Side-chain replacements in a minibinder against a DUF2958 domain-containing protein

The target is a DUF2958 domain-containing protein from Burkholderiales.

Target sequence: MRLSMLRTIEAVRPFIPKMQMLTMAAGLRGEERAFFRQAFRDLEATIAAMPVTYEQSELGDQAVVHLHYFMGGADWWITEKDKDGGTPQAFGLVDMGHGPELGYISIDELVSVRGMNVDLHWKPITLAELKAKRYAHKPTPQPERQRYSVEMVLEPELIAATKPANGVYH

Starting minibinder sequence: DEDEAERRDGLTAYRVVLILMKYEDFIESGGRFYSEEDREELRRILERIFESVRDELDEEQKEKLRKIIDSI

Predicted complex (target, then binder):
């Protein structure tokens, strides 16, 4: 029976960093294909089921983190995808090395950055659980959602360092 | 068998990803460093990859990739 990985890949491709996509797809040809087939299917299921922007807005820290992106010492924890199933305006928690801040996240900008990774081993947890593991006793305010453009978040890291003052404001 | 079907499916998916990634590289460059000869060479390479998997694709997939290759 034919299992069409191409259909799964088409569904998840907007959420996978460019170079990582190539590596994962190359893995479908070889001895690790069972792992990569499952990784693609797990991402597809996660993306299809995850809430869209504003669906978790009333949950506060009980909002679930469904995807995790990382590069160097920076992390992006995604709680909601864009309303139309796209990537320009997702939402989540961002830490560029100076502590976590909630805001809008452009996934399509994240995946365009060389060296960006989507975490293939991520297990969904709430923001409360994440903060307890990573940021003991640092409660996150429940603000109006703020927008982070990839250019603001990533340009300072590309040019100067991982300091938020250069591109991310809270 | 099922293992061979998985391998063939994986190879097909990989080759389509190669076409898409090469196209995106061309688009992101704006084509500005591609002579017409370079573009023809790229089209020829992608056409060869497409031909290697054409029989594994449905009509919608074939049309999409044809448009991509022809647009170069």
């Amino acid at each position: 029976m034919r299992l069409s990985m191409l259909r799964t890949i088409e569904a998840v491709r907007p959420f996978i960093p460019k170079m990582q996509m190539l590596t994962m797809a190359a893995g479908l040809r070889g001895e690790e294909r069972a792992f990569f087939r499952q990784a693609f299917r797990d991402l597809e299921a996660t993306i299809a089921a995850m809430p869209v922007t504003y669906e978790q807005s009333e949950l506060g820290d009980q909002a679930v983190v469904h995807l995790h992106y990382f590069m160097g010492g920076a992390d992006w924890w995604i709680t909601e995808k864009d309303k139309d199933g796209g990537t320009p305006q997702a939402f989540g928690l961002v830490d560029m090395g100076h502590g976590p801040e909630l805001g809008y996240i452009s996934i399509d900008e994240l995946v365009s950055v060389r060296g960006m990774n989507v975490d293939l081993h991520w297990k969904p947890i709430t923001l409360a659980e994440l903060k307890a593991k990573r940021y003991a006793h640092k409660p996150t305010p429940q603000p109006e959602r703020q927008r982070y453009s990839v250019e603001m978040v990533l340009e300072p890291e590309l040019i100067a360092a991982t300091k938020p003052a250069n591109g991310v404001y809270h | 068998d099922e293992d061979e079907a998985e391998r063939r499916d994986g190879l097909t998916a990989y080759r389509v990803v190669l076409i898409l990634m090469k196209y995106e590289d061309f688009i992101e460059s704006g084509g500005r460093f591609y002579s017409e000869e370079d573009r023809e060479e790229l089209r020829r390479i992608l056409e060869r990859i497409f031909e290697s998997v054409r029989d594994e694709l449905d009509e919608e997939q074939k049309e999409k990739l044809r448009k991509i290759i022809d647009s170069i």

Every structure and binding outcome described here is a computed prediction, and none has been measured.

The first step makes the replacement Q61→R in helix 3 of the binder, and the variant is predicted to bind more tightly. Q61 only grazes target L6, R7 and E10, whereas the arginine lies against target L3 and R7 and forms a salt bridge with E10. Binder D9 gains hydrogen bonds to the backbone of target L3 and S4, and binder A13 reaches target L6. These gains seem to outweigh the nearby positive charge of target R7 and the loss of its salt bridge with binder D58. The variant becomes the working design.

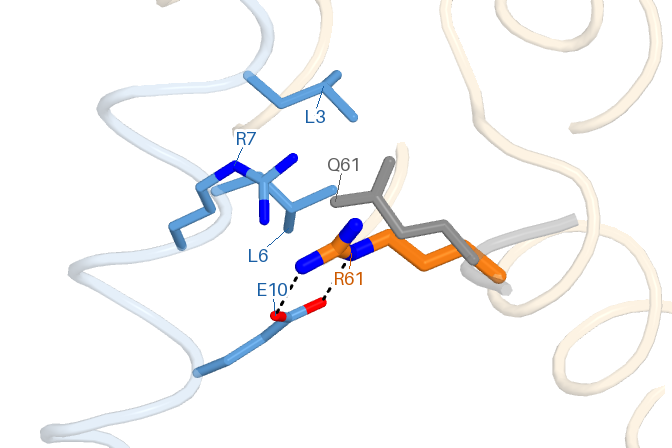
Q61→R beside target L3, L6, R7 and E10, with the old side chain in gray, the new one in orange and target residues in blue. The close-ups each come from a single predicted structure, whose polar contacts are dashed; the text counts only contacts that most of the models share.

Y14→E in helix 1, together with R44→S in helix 2, comes out behind in the prediction. The tyrosine rests on target A25, A26 and R29, and the glutamate keeps those neighbours while adding a salt bridge to R29. Position 44 has no lasting contact with the target in either form. A broad ring may cover the two alanines better than a carboxylate can, although the replacements are not tested separately.

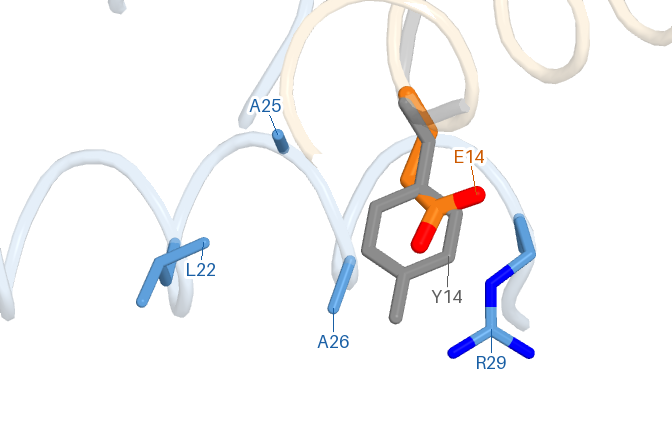
Y14→E with target L22, A25, A26 and R29.

The next step pairs Y14→E with S29→N, also in helix 1, and binding is again predicted to be weaker than for the working design. The glutamate bridges to target R29 and touches A25, but loses A26. Binder position 29 stays out of the interface. A shared result with different partners casts suspicion on the glutamate, and neither pair is kept.

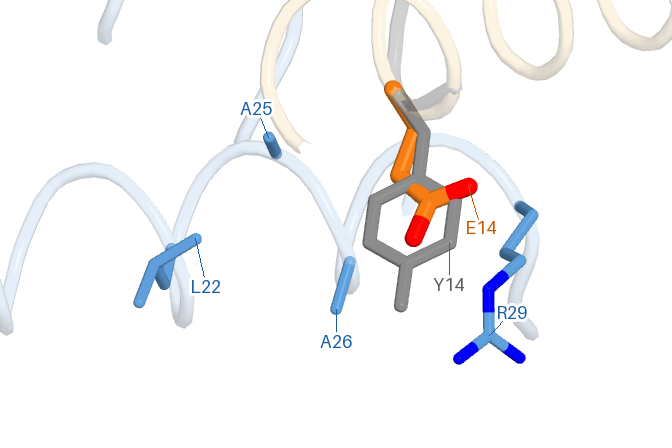
Y14→E in this second pairing, facing target L22, A25, A26 and R29.

F33→K, in a binder loop, leaves predicted binding about the same. Neither side chain holds a contact with the target, which probably explains why exchanging an aromatic ring for a charge matters so little. The working design retains F33.

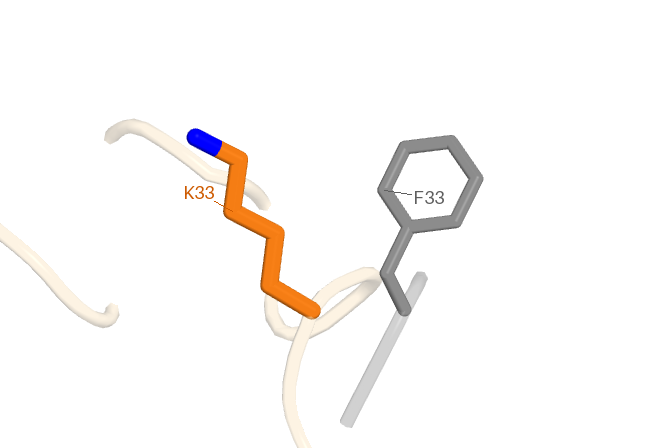
F33→K, with no target residue near enough to draw.

With R15→Y and M21→V, both in helix 1, the prediction is essentially level with the working design. Position 15 does not engage the target before or after, and valine at 21 leans on target K18 as methionine did. A shorter hydrophobic side chain appears sufficient there, but the pair is not carried forward.

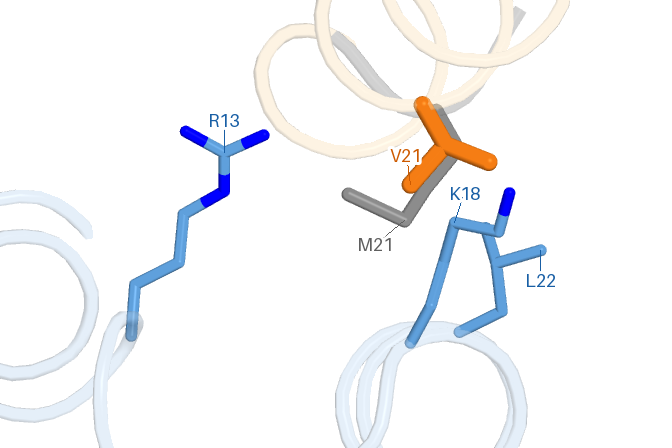
Binder M21→V near target R13, K18 and L22.

A13→H, in helix 1, is predicted to bind far more weakly and is discarded. The alanine's methyl group sits against target M5 and L6. The histidine variant cannot be placed reliably on the target, so its contacts are unknown. A reasonable inference is that the two proteins approach too closely here to admit a ring.

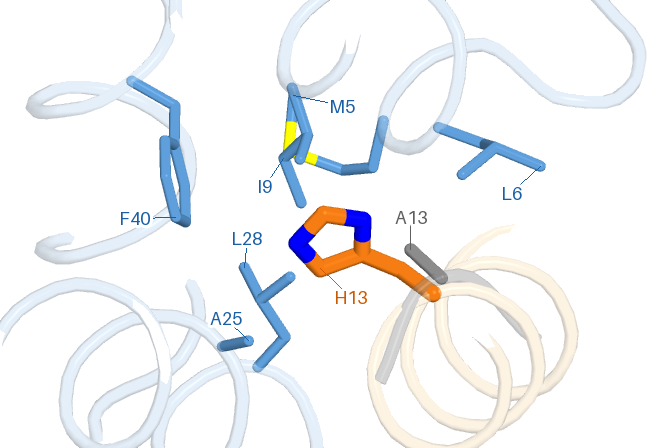
A13→H laid onto the working design's pose, among target M5, L6, I9, A25, L28 and F40.

Combining M21→S with the loop replacement D58→S puts the variant behind in the prediction. Serine 21 gives up the contact with target K18 and only brushes R13 and L22, while serine 58 loses a marginal contact with target L3. Binder R61 gains target L6, but binder D9 loses its hydrogen bonds to the backbone of target L3 and S4. Reduced nonpolar contact and lost hydrogen bonds could both contribute, and neither serine is adopted.

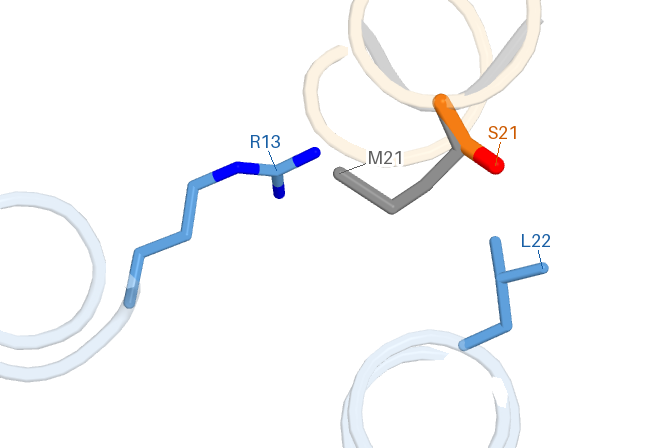
Binder M21→S near target R13 and L22, with the old binder laid onto the new pose.

L20→T, in helix 1, makes no appreciable difference to predicted binding. Leucine lies along target R13, whereas threonine forms a hydrogen bond with it, and binder M21 picks up target L22. Arginine offers both a hydrocarbon stem and a polar tip, so one kind of contact may substitute for the other. L20 stays.

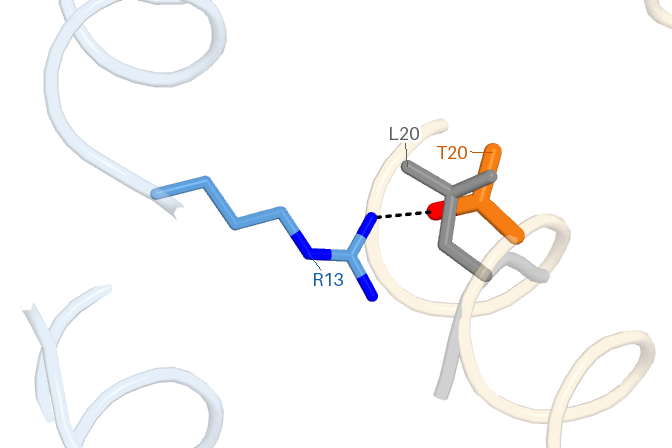
L20→T next to target R13.

The following step introduces G10→L and M21→V in helix 1, and it comes out ahead in the prediction. Glycine scarcely reaches target L28 and R37, while leucine settles against M5, L28 and R33. Valine 21 keeps target K18 and adds L22. The gain comes despite lost salt bridges from binder D3 and E6 to target R33, and from binder D9 to target R37. Added hydrophobic contact plausibly compensates. The earlier neutral result with M21→V hints that the leucine matters more, but no variant isolates it. Both join R61 in the working design.

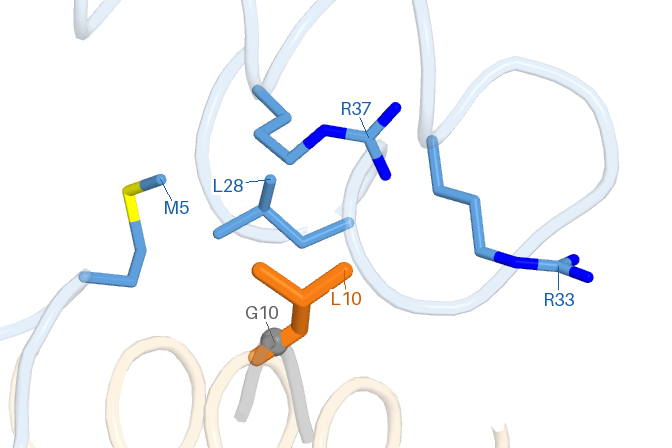
G10→L among target M5, L28, R33 and R37.

Against this new working design, I45→S in helix 2 is predicted to bind about equally well. Neither isoleucine nor serine makes a persistent contact with the target, consistent with a position that contributes little to the interface. The replacement is not retained.

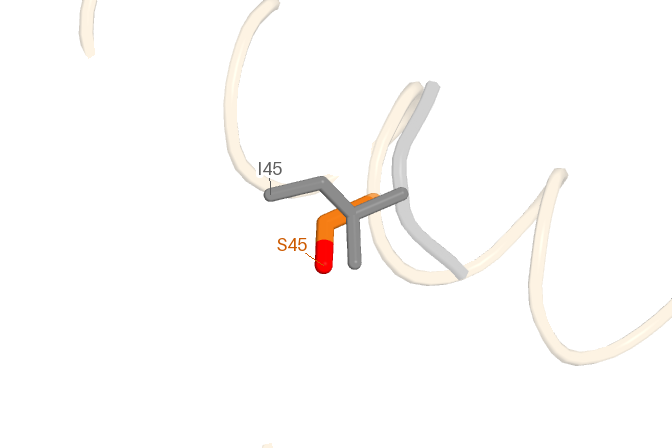
I45→S, with no target residue within drawing distance.

E2→L and Y14→E, both in helix 1, together give weaker predicted binding. Leucine 2 finds a new contact on target R33. Glutamate 14 touches target A25 and R29 but loses A26, this time without forming a salt bridge. The pair is dropped. Y14→E has now fallen behind with three different partners, strengthening the inference that this patch prefers the tyrosine.

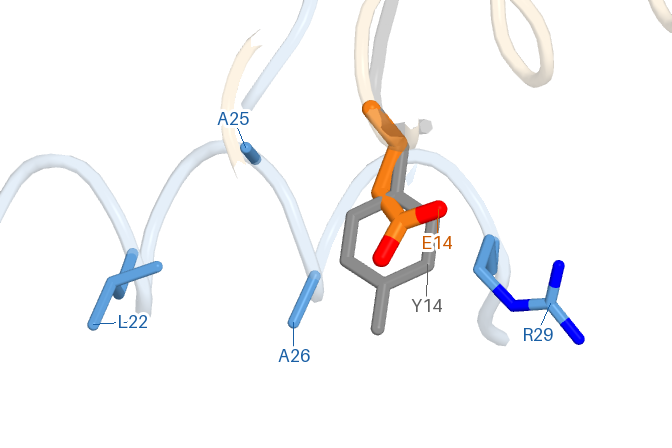
Y14→E in this pairing, shown against target L22, A25, A26 and R29.

A variant carrying L10→F and V16→A in helix 1 comes out behind in the prediction and is set aside. Phenylalanine keeps the leucine's contacts with target M5, L28 and R33 and extends to R37. Alanine 16 still touches target L6, as valine did. The contacts alone do not explain the decline, which could reflect the bulkier ring, the smaller side chain at 16, or both.

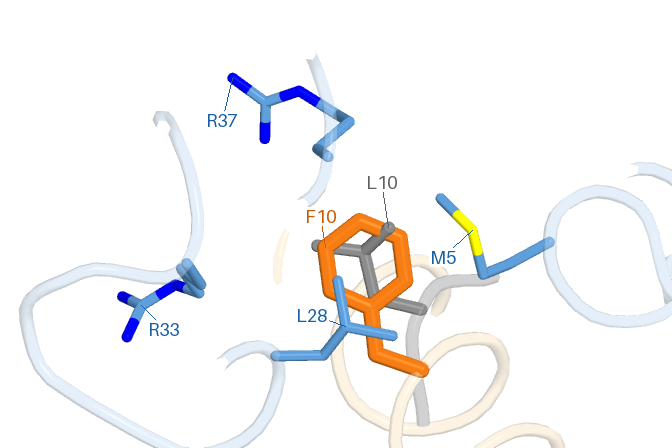
L10→F with target M5, L28, R33 and R37.

E6→W, near the start of helix 1, falls far behind in the prediction. The glutamate forms a salt bridge with target R37, while tryptophan spreads over target R33, A34 and R37 with no charge to offer. This arginine-rich patch seems to need an acidic partner more than additional nonpolar contact, perhaps especially since the neighbouring salt bridges have already gone. The working design keeps E6.

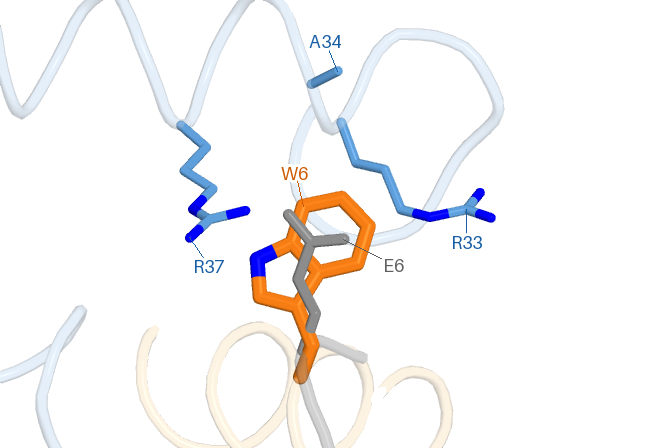
E6→W beside target R33, A34 and R37.

When L11→F and V17→I are made together in helix 1, the variant is predicted to bind more weakly. Position 11 rests on target R29 in either form. Isoleucine 17 retains target I9 and A25 and also reaches the target's M21. No lost contact accounts for the result. Both side chains grow, so crowding is possible, but it cannot be assigned to either, and neither is kept.

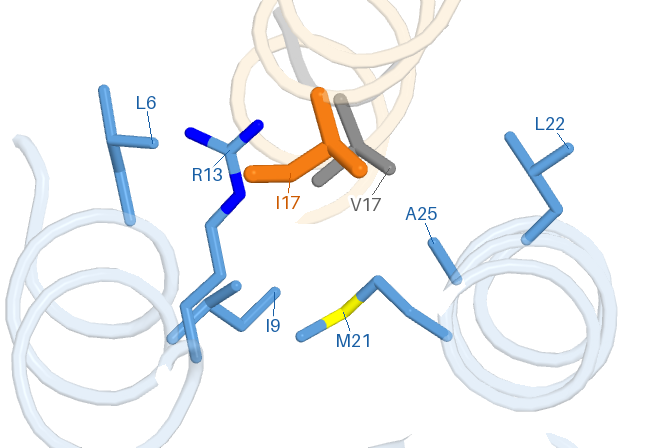
V17→I surrounded by target L6, I9, R13, M21, L22 and A25.

V16→A on its own also weakens predicted binding. Alanine remains against target L6, although with two fewer carbons it presumably covers less of the leucine. Elsewhere, binder L11 loses target R29 and binder D58 gains target L3. This replacement could account for the earlier decline of its pairing with L10→F, which leaves the effect of the phenylalanine unresolved. V16 is retained.

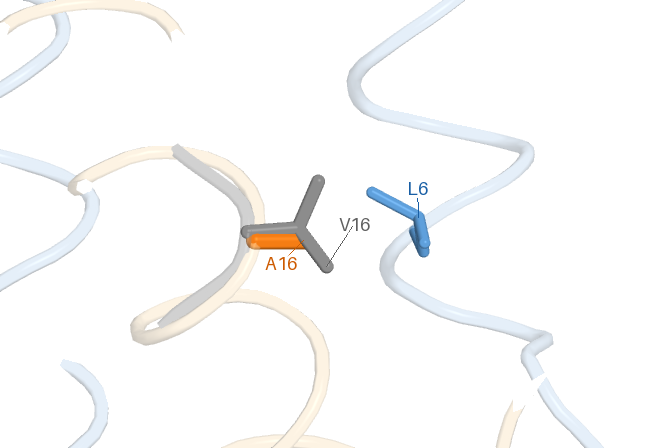
V16→A next to target L6.

A13→Y is predicted to bind far more weakly than the working design. In place of the alanine's fit against target M5 and L6, there is no dependable arrangement of the complex. As with histidine, a ring probably needs more room than the site provides, and the replacement is discarded.

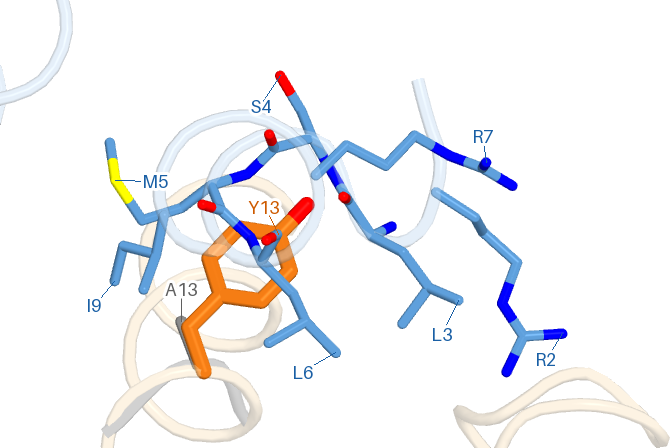
A13→Y laid onto the working design's pose, near target residues including L3, M5, L6 and I9.

With Y14→P, the variant comes out far behind in the prediction and is not kept. Proline touches target A25, L28 and R29 but loses A26, and the changes spread along helix 1. Binder L10 loses target M5 and R33, binder D9 gains packing but loses its hydrogen bond to target L3, and binder R15 comes close to the like-charged target R29. Proline lacks the backbone NH that a helix uses for hydrogen bonding, so distortion probably adds to the cost of removing the aromatic ring.

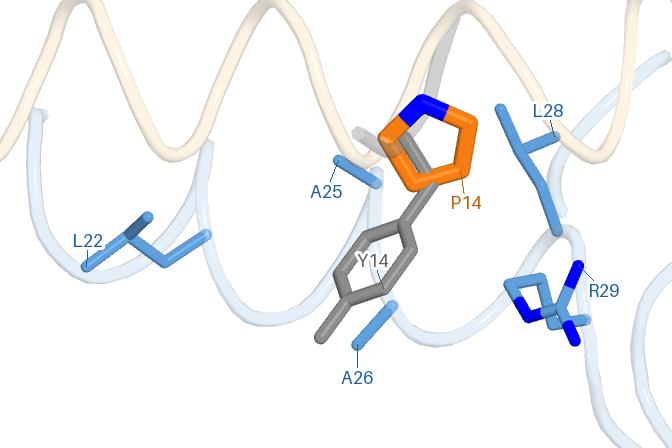
Y14→P with target L22, A25, A26, L28 and R29.

Making A13→I and Y14→M together leads to much weaker predicted binding. The original residues cover target M5 and L6, and A25, A26 and R29, respectively, whereas the variant has no trustworthy placement from which to read contacts. Crowding at position 13 would agree with the histidine and tyrosine results, although the loss of Y14 may contribute. The working design is unchanged.

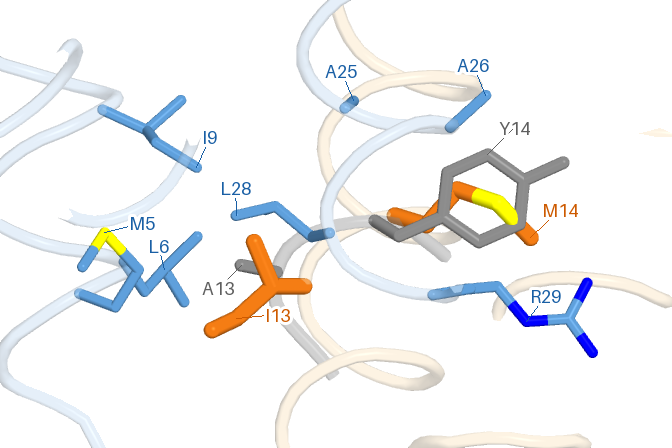
A13→I and Y14→M with target M5, L6, I9, A25, A26, L28 and R29.

The best design overall carries G10→L, M21→V and Q61→R. It is predicted to bind far more tightly than the starting design, and its interface is modelled with confidence.

Final sequence: DEDEAERRDLLTAYRVVLILVKYEDFIESGGRFYSEEDREELRRILERIFESVRDELDEERKEKLRKIIDSI

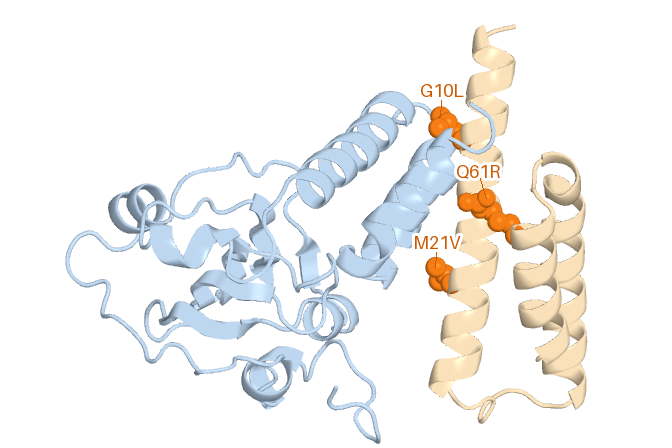
The whole final complex, with the target in pale blue, the binder in pale orange and the side chains that differ from the start as orange spheres.

The predictions favor a binder whose first helix presents a closely fitted, largely hydrophobic face. Leucine at 10 meets target M5, L28 and R33, a small alanine at 13 fits against M5 and L6, and tyrosine at 14 covers A25, A26 and R29. Valines at 16, 17 and 21 lie on target L6, on I9 and A25, and on K18 and L22, respectively. Position 20 accepts either leucine or threonine beside target R13.

Around this face, the favored design supplies complementary polar groups. Binder E6 pairs with target R37, binder E24 with target R13, and binder D25 and E28 with target K18. Binder D9 forms hydrogen bonds to the target backbone from L3 to M5, and binder R61 pairs with target E10. Of these positions, only 6 and 61 are tested directly.

The predictions argue most strongly against bulk at 13, proline at 14 and tryptophan in place of the acid at 6. They also disfavor trimming 16 to alanine and, on the evidence of paired replacements only, glutamate at 14, serines at 21 and 58, and larger side chains at 11 and 17. The replacements at 33 and 45, outside the interface, leave predicted binding much as it was.